# Mutating a nanobody against a DUF2513 protein

The target, a DUF2513 domain-containing protein from Bacillaceae: MKREMDLIKTILLYLEANARPDKWIRGLNVEGYTEDQVYYHIKLLTETRLIEGRDAGIDQYFMWYASTLTWEGHEFLESIRNEAVWNKIQEIVKDKGGSISMEVLKSLAIKVSESLFLS

The starting nanobody, numbered sequentially rather than by an antibody scheme: QVQLVESGGGLVQAEGSLRLSCLVSGDTKGVISMGWYRQAPGKQREFVARILLGGGISYADSVRGRFTISKDNSKKTLYLQMGSLQPEDTAVYYCRLGMVGEYWGQGTQVTVSS

Backbone model:
């Protein structure tokens, strides 16, 4: 299943605005994406420590719940909220054909953000 | 609780234009995306266009370049401007909110005559 950068950003924005520590978000529908795409990206964001999430699959069903952003998630979101940073990240992801890990993307977002600030 | 009411459908000749509206009422907190879908007779409902919370817009290949999705937050209204309409665009058009739960409008009929 392909990593969708627009979906990543959208989920982070949604959780910033709507998440509560005492609630799990389940059954989130995002227009233009399948249920499995949304679950896969919640899994990805959880495994890379950008959000609090958990595997909620039963039997053969693939399902993930989301909660809040982590502090790393907030820092990443603040970096990519800047359009110049976001455009650069998407350019790099496009150029590499999606071979860049999320750990590299997290570090890159910070470095690009720092570069723009210091220049 | 949210409610969706589509309008602006009708009968139009090929190459014509229509503008669909979707009025959203109720509590819109928790909306992550807004979109348009359509269902032709005997076919499955298919994706047409959407807008994400962060502003990203996407279209189905079959309508790209001919349709434009937009929104007016002050009027709580989602729009679909449809141009260069063809008979194959004949369908019931539905708006949908991306959020937890199922929130669809009742649909508006678009009929394109040759």
């Amino acid at each position: 299943m392909k990593r969708e950068m627009d979906l990543i950003k959208t989920i982070l924005l949604y959780l910033e605005a709507n998440a509560r520590p005492d609630k799990w978000i389940r059954g989130l529908n995002v227009e233009g994406y399948t249920e499995d795409q949304v679950y896969y990206h919640i899994k990805l964001l959880t495994e890379t420590r950008l959000i609090e999430g958990r595997d909620a699959g039963i039997d053969q069903y693939f399902m993930w719940y989301a909660s809040t952003l982590t502090w790393e998630g907030h820092e990443f979101l603040e970096s990519i909220r800047n359009e110049a940073v976001w455009n650069k990240i998407q350019e790099i992801v496009k150029d590499k054909g999606g071979s860049i890990s999320m750990e590299v993307l997290k570090s890159l977002a910070i470095k690009v953000s720092e570069s723009l600030f210091l220049s | 609780q949210v409610q969706l009411v589509e309008s602006g459908g009708g009968l139009v000749q090929a190459e014509g234009s229509l503008r669909l509206s979707c009025l959203v009422s109720g509590d819109t907190k928790g909306v992550i995306s807004m979109g348009w879908y359509r269902q032709a007779p005997g076919k499955q409902r298919e994706f047409v266009a959407r807008i994400l919370l962060g502003g990203g817009i996407s279209y189905a290949d079959s309508v790209r370049g001919r349709f434009t999705i937009s929104k007016d937050n002050s009027k709580k209204t989602l729009y679909l401007q449809m141009g260069s309409l063809q008979p194959e665009d004949t369908a019931v058009y539905y708006c949908r909110l991306g959020m937890v739960g199922e929130y669809w409008g009742q649909g508006t009929q678009v009929t394109v005559s040759s």

The site combines a helical surface of the target, including Asp6, Thr10, Tyr14 and Asn18, with a loop running from Leu28 to Tyr33. All structures here are computer models, and every binding outcome is predicted from them, not measured. Each mutant is built on and compared with the incumbent, the best design so far.

## G101Y

Q: Does G101Y strengthen binding?

A: No, predicted binding gets much weaker. Gly101 in the binder's CDR3 hydrogen-bonds through its backbone to target Asn29, whereas the mutant has no reliable pose. A ring may not fit so close to that loop.

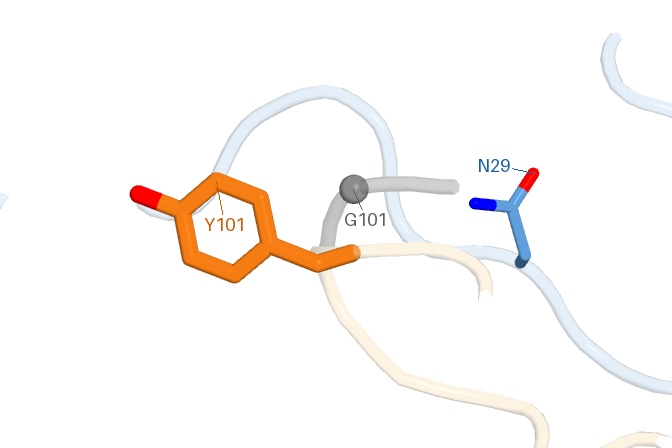
G101Y beside target Asn29, with old side chains gray, new ones orange and target residues blue. Here and below, any dashes link polar atoms that lie close in one sampled model; a bond that most other predictions lack is treated as absent in the text.

## L52W

Q: Is L52W worth making?

A: Probably not; binding is predicted to fall sharply. Leu52 in CDR2 rests against target Asp6, Thr10 and Tyr33. Tryptophan yields no trustworthy complex, perhaps because it overfills that space.

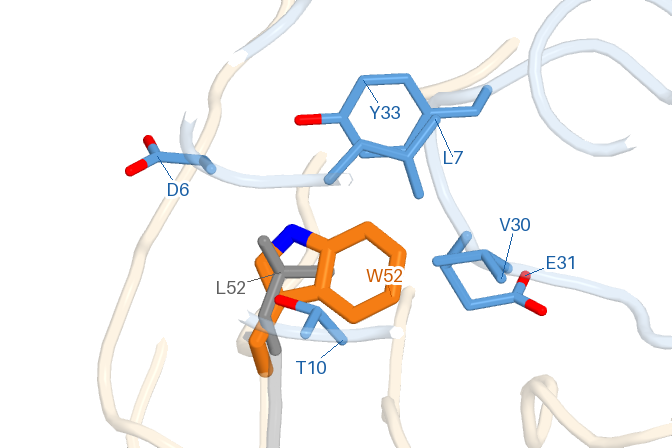
L52W laid onto the incumbent's pose, near target Asp6, Thr10 and Tyr33.

## G98A

Q: Would G98A make the binder better?

A: Probably not; it looks far worse in the model. The backbone of CDR3's Gly98 hydrogen-bonds to target Glu31. One added methyl leaves the pose uncertain, suggesting tight space or a backbone shape that needs glycine.

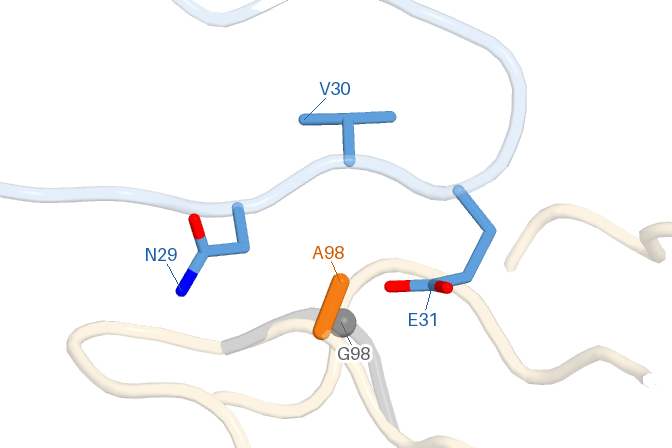
G98A laid onto the incumbent's pose, near target Asn29, Val30 and Glu31.

## L52Y

Q: How does L52Y affect affinity?

A: Predicted affinity decreases greatly. Leucine's fit against target Asp6, Thr10 and Tyr33 again gives way to an uncertain pose. Tyrosine offers a hydroxyl, but its ring is presumably too bulky.

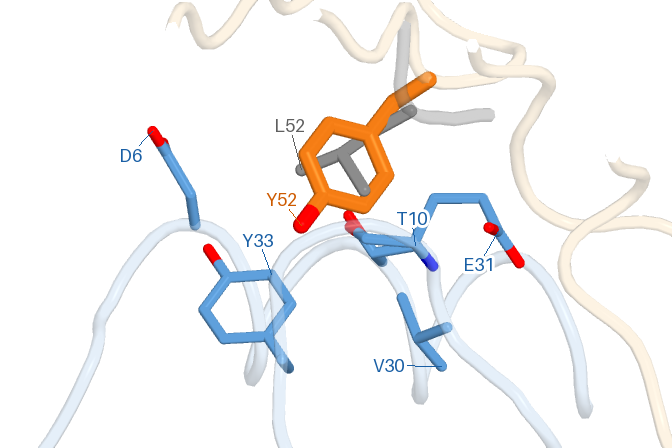
L52Y laid onto the incumbent's pose, near target Asp6, Thr10 and Tyr33.

## G35S

Q: Imagine changing only G35S. How would affinity compare?

A: Predicted affinity is much higher, and this mutant becomes the incumbent. Gly35 in CDR1 hardly reaches target Glu31; serine hydrogen-bonds to it, plausibly helping satisfy its carboxylate.

The binder's Ser33 also trades packing and a bond to Glu31's backbone for a bond to its side chain. Binder Lys29 and Gly54 gain backbone bonds to target Asn18 and Thr10, respectively, while binder Ile32 leaves Thr10.

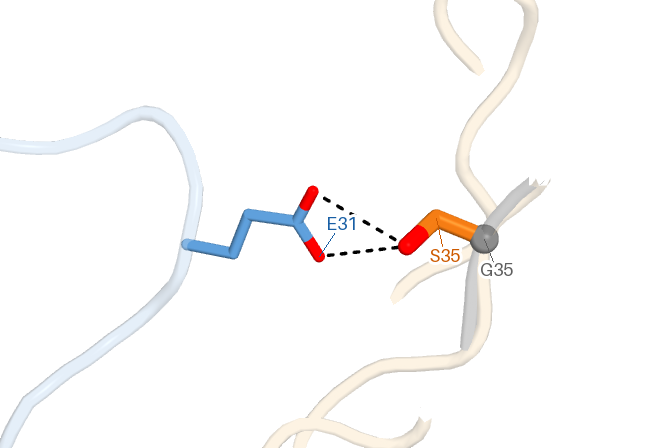
G35S beside target Glu31, with the old binder laid onto the new pose.

## V100Q

Q: Is the V100Q mutant a stronger binder or a weaker one?

A: A stronger one, by prediction, so it takes over. Valine and glutamine at this CDR3 position both merely graze target Tyr14, so their contacts don't explain the gain. Elsewhere, binder Ile32 regains its packing against target Thr10.

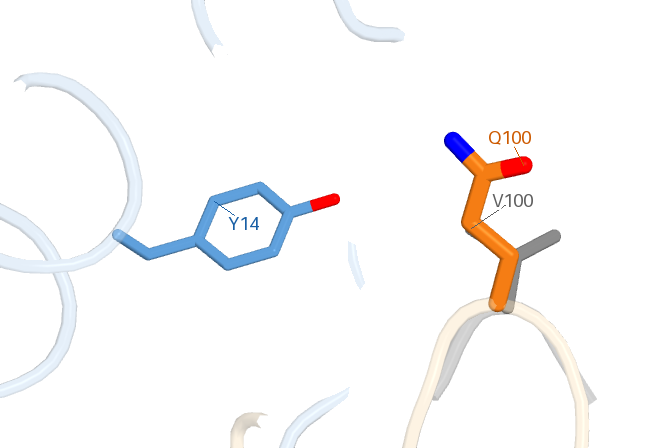
V100Q beside target Tyr14.

## M34Q and L52T

Q: Do M34Q and L52T strengthen binding?

A: Yes, predicted binding strengthens, and both are kept. Neither residue at CDR1 position 34 steadily touches the target. Leu52 packs against target Asp6 and Tyr33; Thr52 stays against Asp6 and hydrogen-bonds to it and target Thr10. The binder's Gly56 backbone also bonds to Asp6. A small hydroxyl plausibly suits this polar patch, though neither mutation is tested alone.

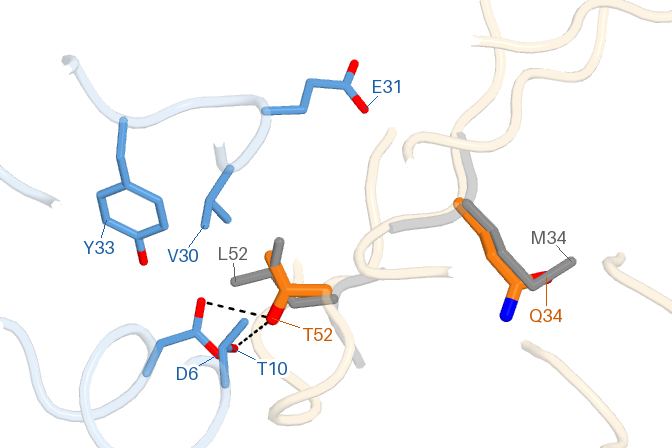
L52T and M34Q, with target Asp6, Thr10 and Tyr33.

## S33R

Q: Is S33R worth making?

A: Probably not; a steep fall in binding is predicted. Ser33 in CDR1 hydrogen-bonds to target Glu31. Arginine could in principle pair with that acid, but the mutant finds no convincing pose, possibly for lack of room.

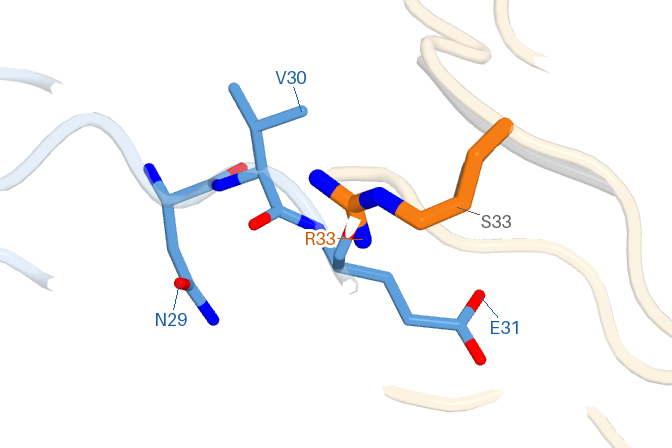
S33R laid onto the incumbent's pose, near target Asn29, Val30 and Glu31.

## K29Q and I32L

Q: Would K29Q with I32L make the binder better?

A: Probably not; predicted binding looks unchanged, and the incumbent stays. In CDR1, Gln29 keeps Lys29's hydrogen bonds to the target's Ala17 backbone and Asn18, and adds packing against Ala17. Leu32 retains Ile32's contacts with target Tyr14 and Val30, exchanging Thr10 for Leu28. Similar chemistry seems to do similar work.

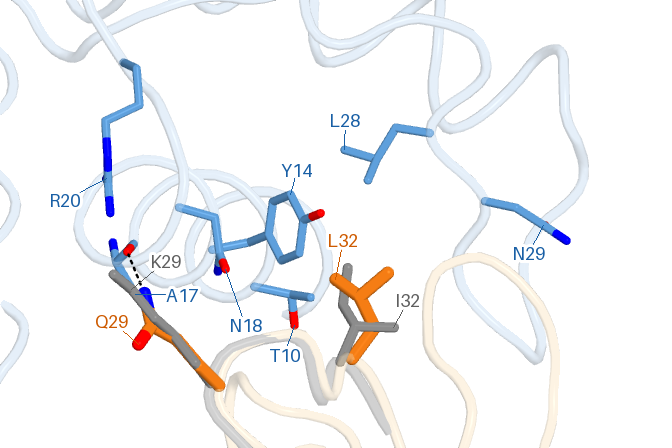
K29Q and I32L near target Thr10, Tyr14, Ala17, Asn18 and Leu28.

## G54N and R96I

Q: How do G54N and R96I affect affinity?

A: Predicted affinity drops greatly, with no dependable pose. In the incumbent, CDR2's Gly54 backbone bonds to target Thr10, and CDR3's Arg96 forms a salt bridge with target Glu31. Asparagine may crowd the helix and isoleucine cannot pair charges; either could be responsible.

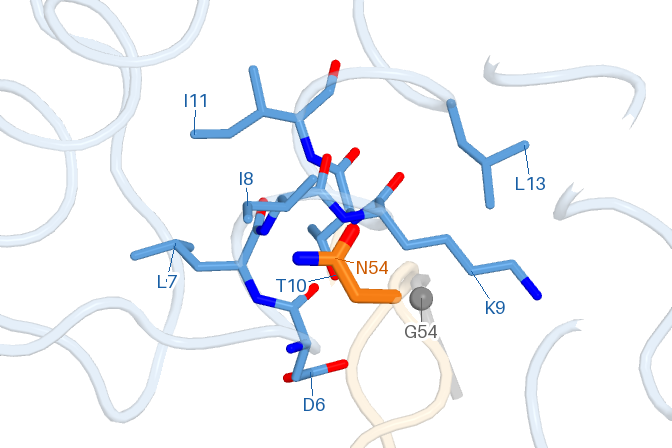
G54N laid onto the incumbent's pose, near target Asp6, Lys9 and Thr10.

## S35T and G54S

Q: Imagine a mutant with S35T and G54S. How would affinity compare?

A: Predicted affinity is lower. Thr35 keeps serine's bond to target Glu31, but binder Ser33 loses its own. Ser54 retains the backbone bond to target Thr10, adds hydrogen bonds to Asp6 and Thr10, and packs against Lys9 and Thr10. The lost bond may outweigh these additions, though neither mutation can be singled out.

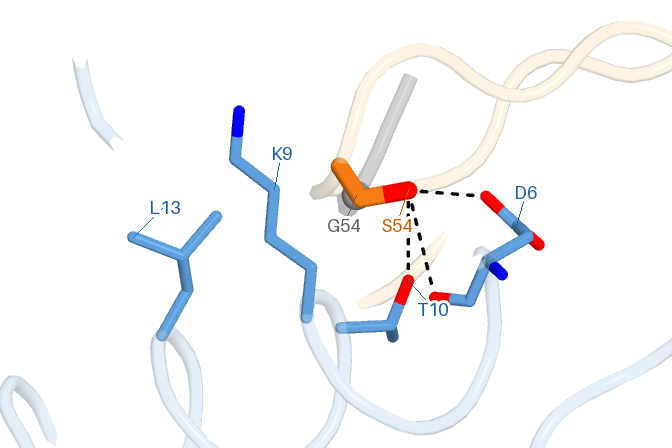
G54S beside target Asp6, Lys9, Thr10 and Leu13.

## G30S

Q: Is the G30S mutant stronger or weaker?

A: Neither; it is predicted to bind about equally, so Gly30 stays. Both residues only brush target Tyr14 and Asn18 from CDR1, and the hydroxyl apparently finds no steady partner.

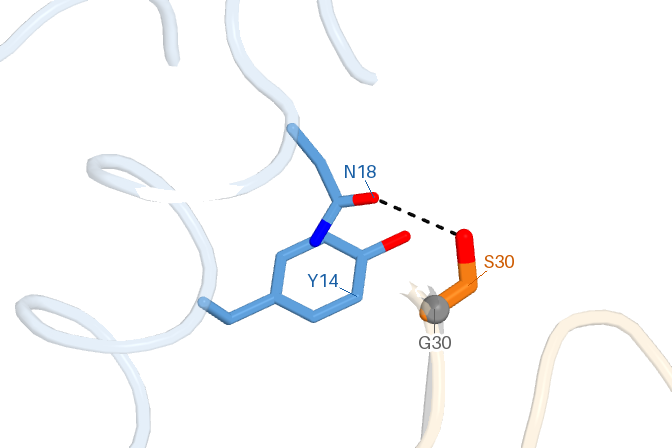
G30S beside target Tyr14 and Asn18.

## T52P and G56A

Q: Do T52P and G56A strengthen binding?

A: No, predicted binding gets much weaker. Proline loses threonine's bonds to target Asp6 and Thr10, while Ala56 in CDR2 keeps glycine's backbone bond to Asp6. Binder Lys29 and Arg50 lose bonds to the backbones of target Ala17 and Glu31. New bonds from binder Gly30 to target Asn18 and binder Gln100 to target Tyr14 apparently cannot compensate. Proline is the likelier cause, but is not tested alone.

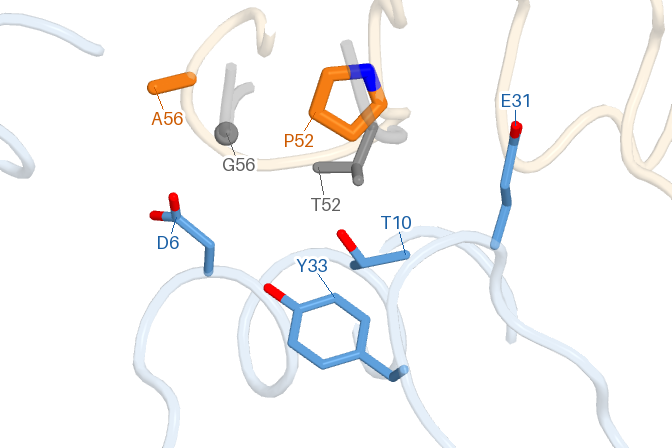
T52P and G56A near target Asp6, Thr10, Glu31 and Tyr33.

## K29F

Q: Is K29F worth making?

A: Probably not; binding is predicted to fall. Phenylalanine lies against target Ala17 and Asn18 but loses Lys29's hydrogen bonds to both, although binder Gly30 picks up a backbone bond to Asn18. Since glutamine preserves those bonds, this position seems to prefer a long hydrogen-bond donor.

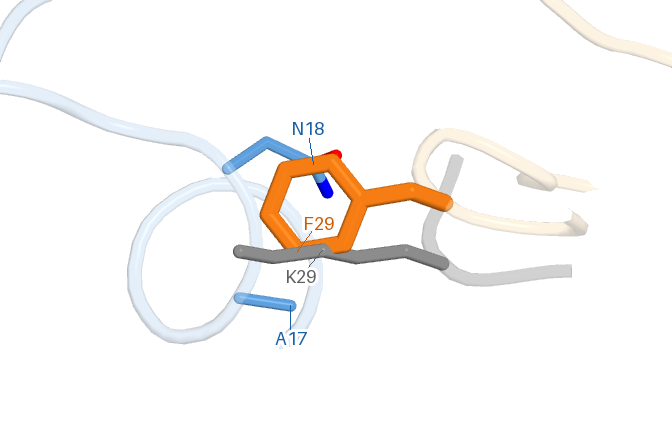
K29F beside target Ala17 and Asn18.

## T52L and Q100V

Q: Would T52L with Q100V make the binder better?

A: Probably not; the model rates this double reversion worse. Leu52 packs against target Tyr33 but lacks threonine's bonds to Asp6 and Thr10. Val100, like glutamine, skims target Tyr14. Binder Lys29 and Gly56 also lose bonds to target Ala17 and Asp6, respectively. This fits the earlier gains without separating the two mutations.

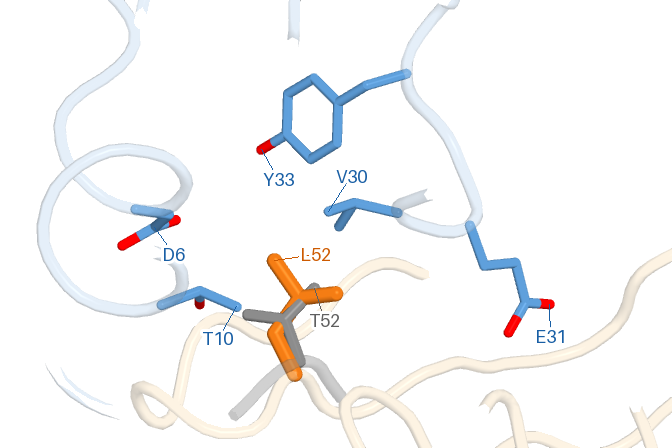
T52L near target Asp6, Thr10 and Tyr33.

## K29N and G54Y

Q: How do K29N and G54Y affect affinity?

A: Predicted affinity decreases sharply, and the pose becomes uncertain. Binder Lys29 bonds to target Ala17 and Asn18, and binder Gly54 to target Thr10. Asparagine may be too short to reach Ala17, tyrosine may collide with the helix, or both.

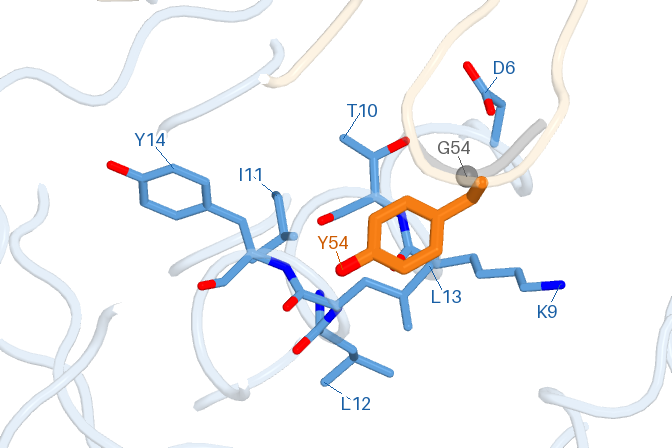
G54Y laid onto the incumbent's pose, near target Lys9, Thr10 and Leu13.

## S33I

Q: Imagine changing only S33I. How would affinity compare?

A: Predicted affinity is far lower, with no credible pose. Isoleucine lacks the hydroxyl that bonds to target Glu31. Taken with arginine's result, this suggests that binder position 33 needs to be both small and polar.

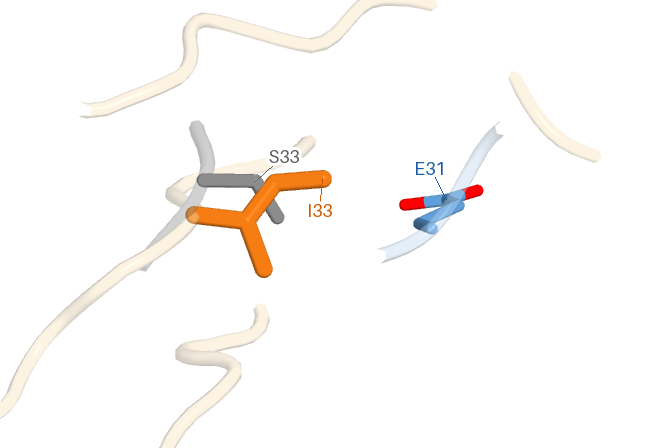
S33I beside target Glu31.

## What this target wants

The best design carries M34Q, G35S, L52T and V100Q, has a confidently modelled interface, and is predicted to bind far better than the start.

Its sequence: QVQLVESGGGLVQAEGSLRLSCLVSGDTKGVISQSWYRQAPGKQREFVARITLGGGISYADSVRGRFTISKDNSKKTLYLQMGSLQPEDTAVYYCRLGMQGEYWGQGTQVTVSS

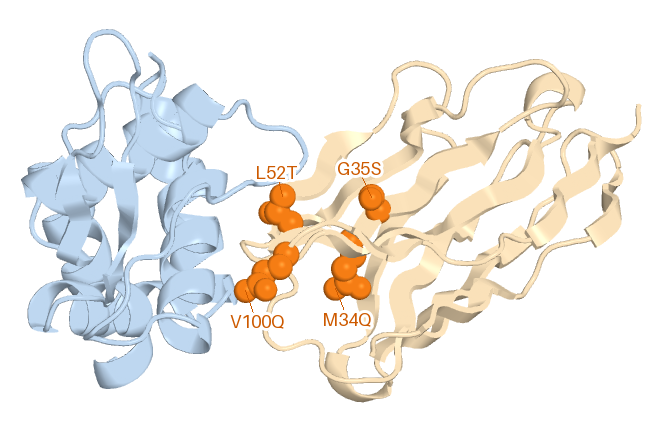
The final complex, target pale blue and binder pale orange, with side chains that differ from the start as orange spheres.

The predictions favor surrounding target Glu31 with partners: small hydroxyls at binder Ser33 and Ser35, a hydrogen bond from framework Tyr37, and salt bridges from Arg50 and Arg96. At target Asp6 and Thr10, they favor a compact polar residue, binder Thr52, supported by the backbones of Gly54 and Gly56.

Binder Ile32 and Leu53 supply hydrophobic packing around target Tyr14, and a long donor at binder position 29 reaches target Ala17. Glutamine is favored over valine at position 100, for unclear reasons.

The predictions argue against rings at binder positions 29, 52 and 101, bulk at 33, and even alanine at 98. Gly54 and Arg96 are best kept, and proline at 52 avoided, although that evidence comes only from double mutants.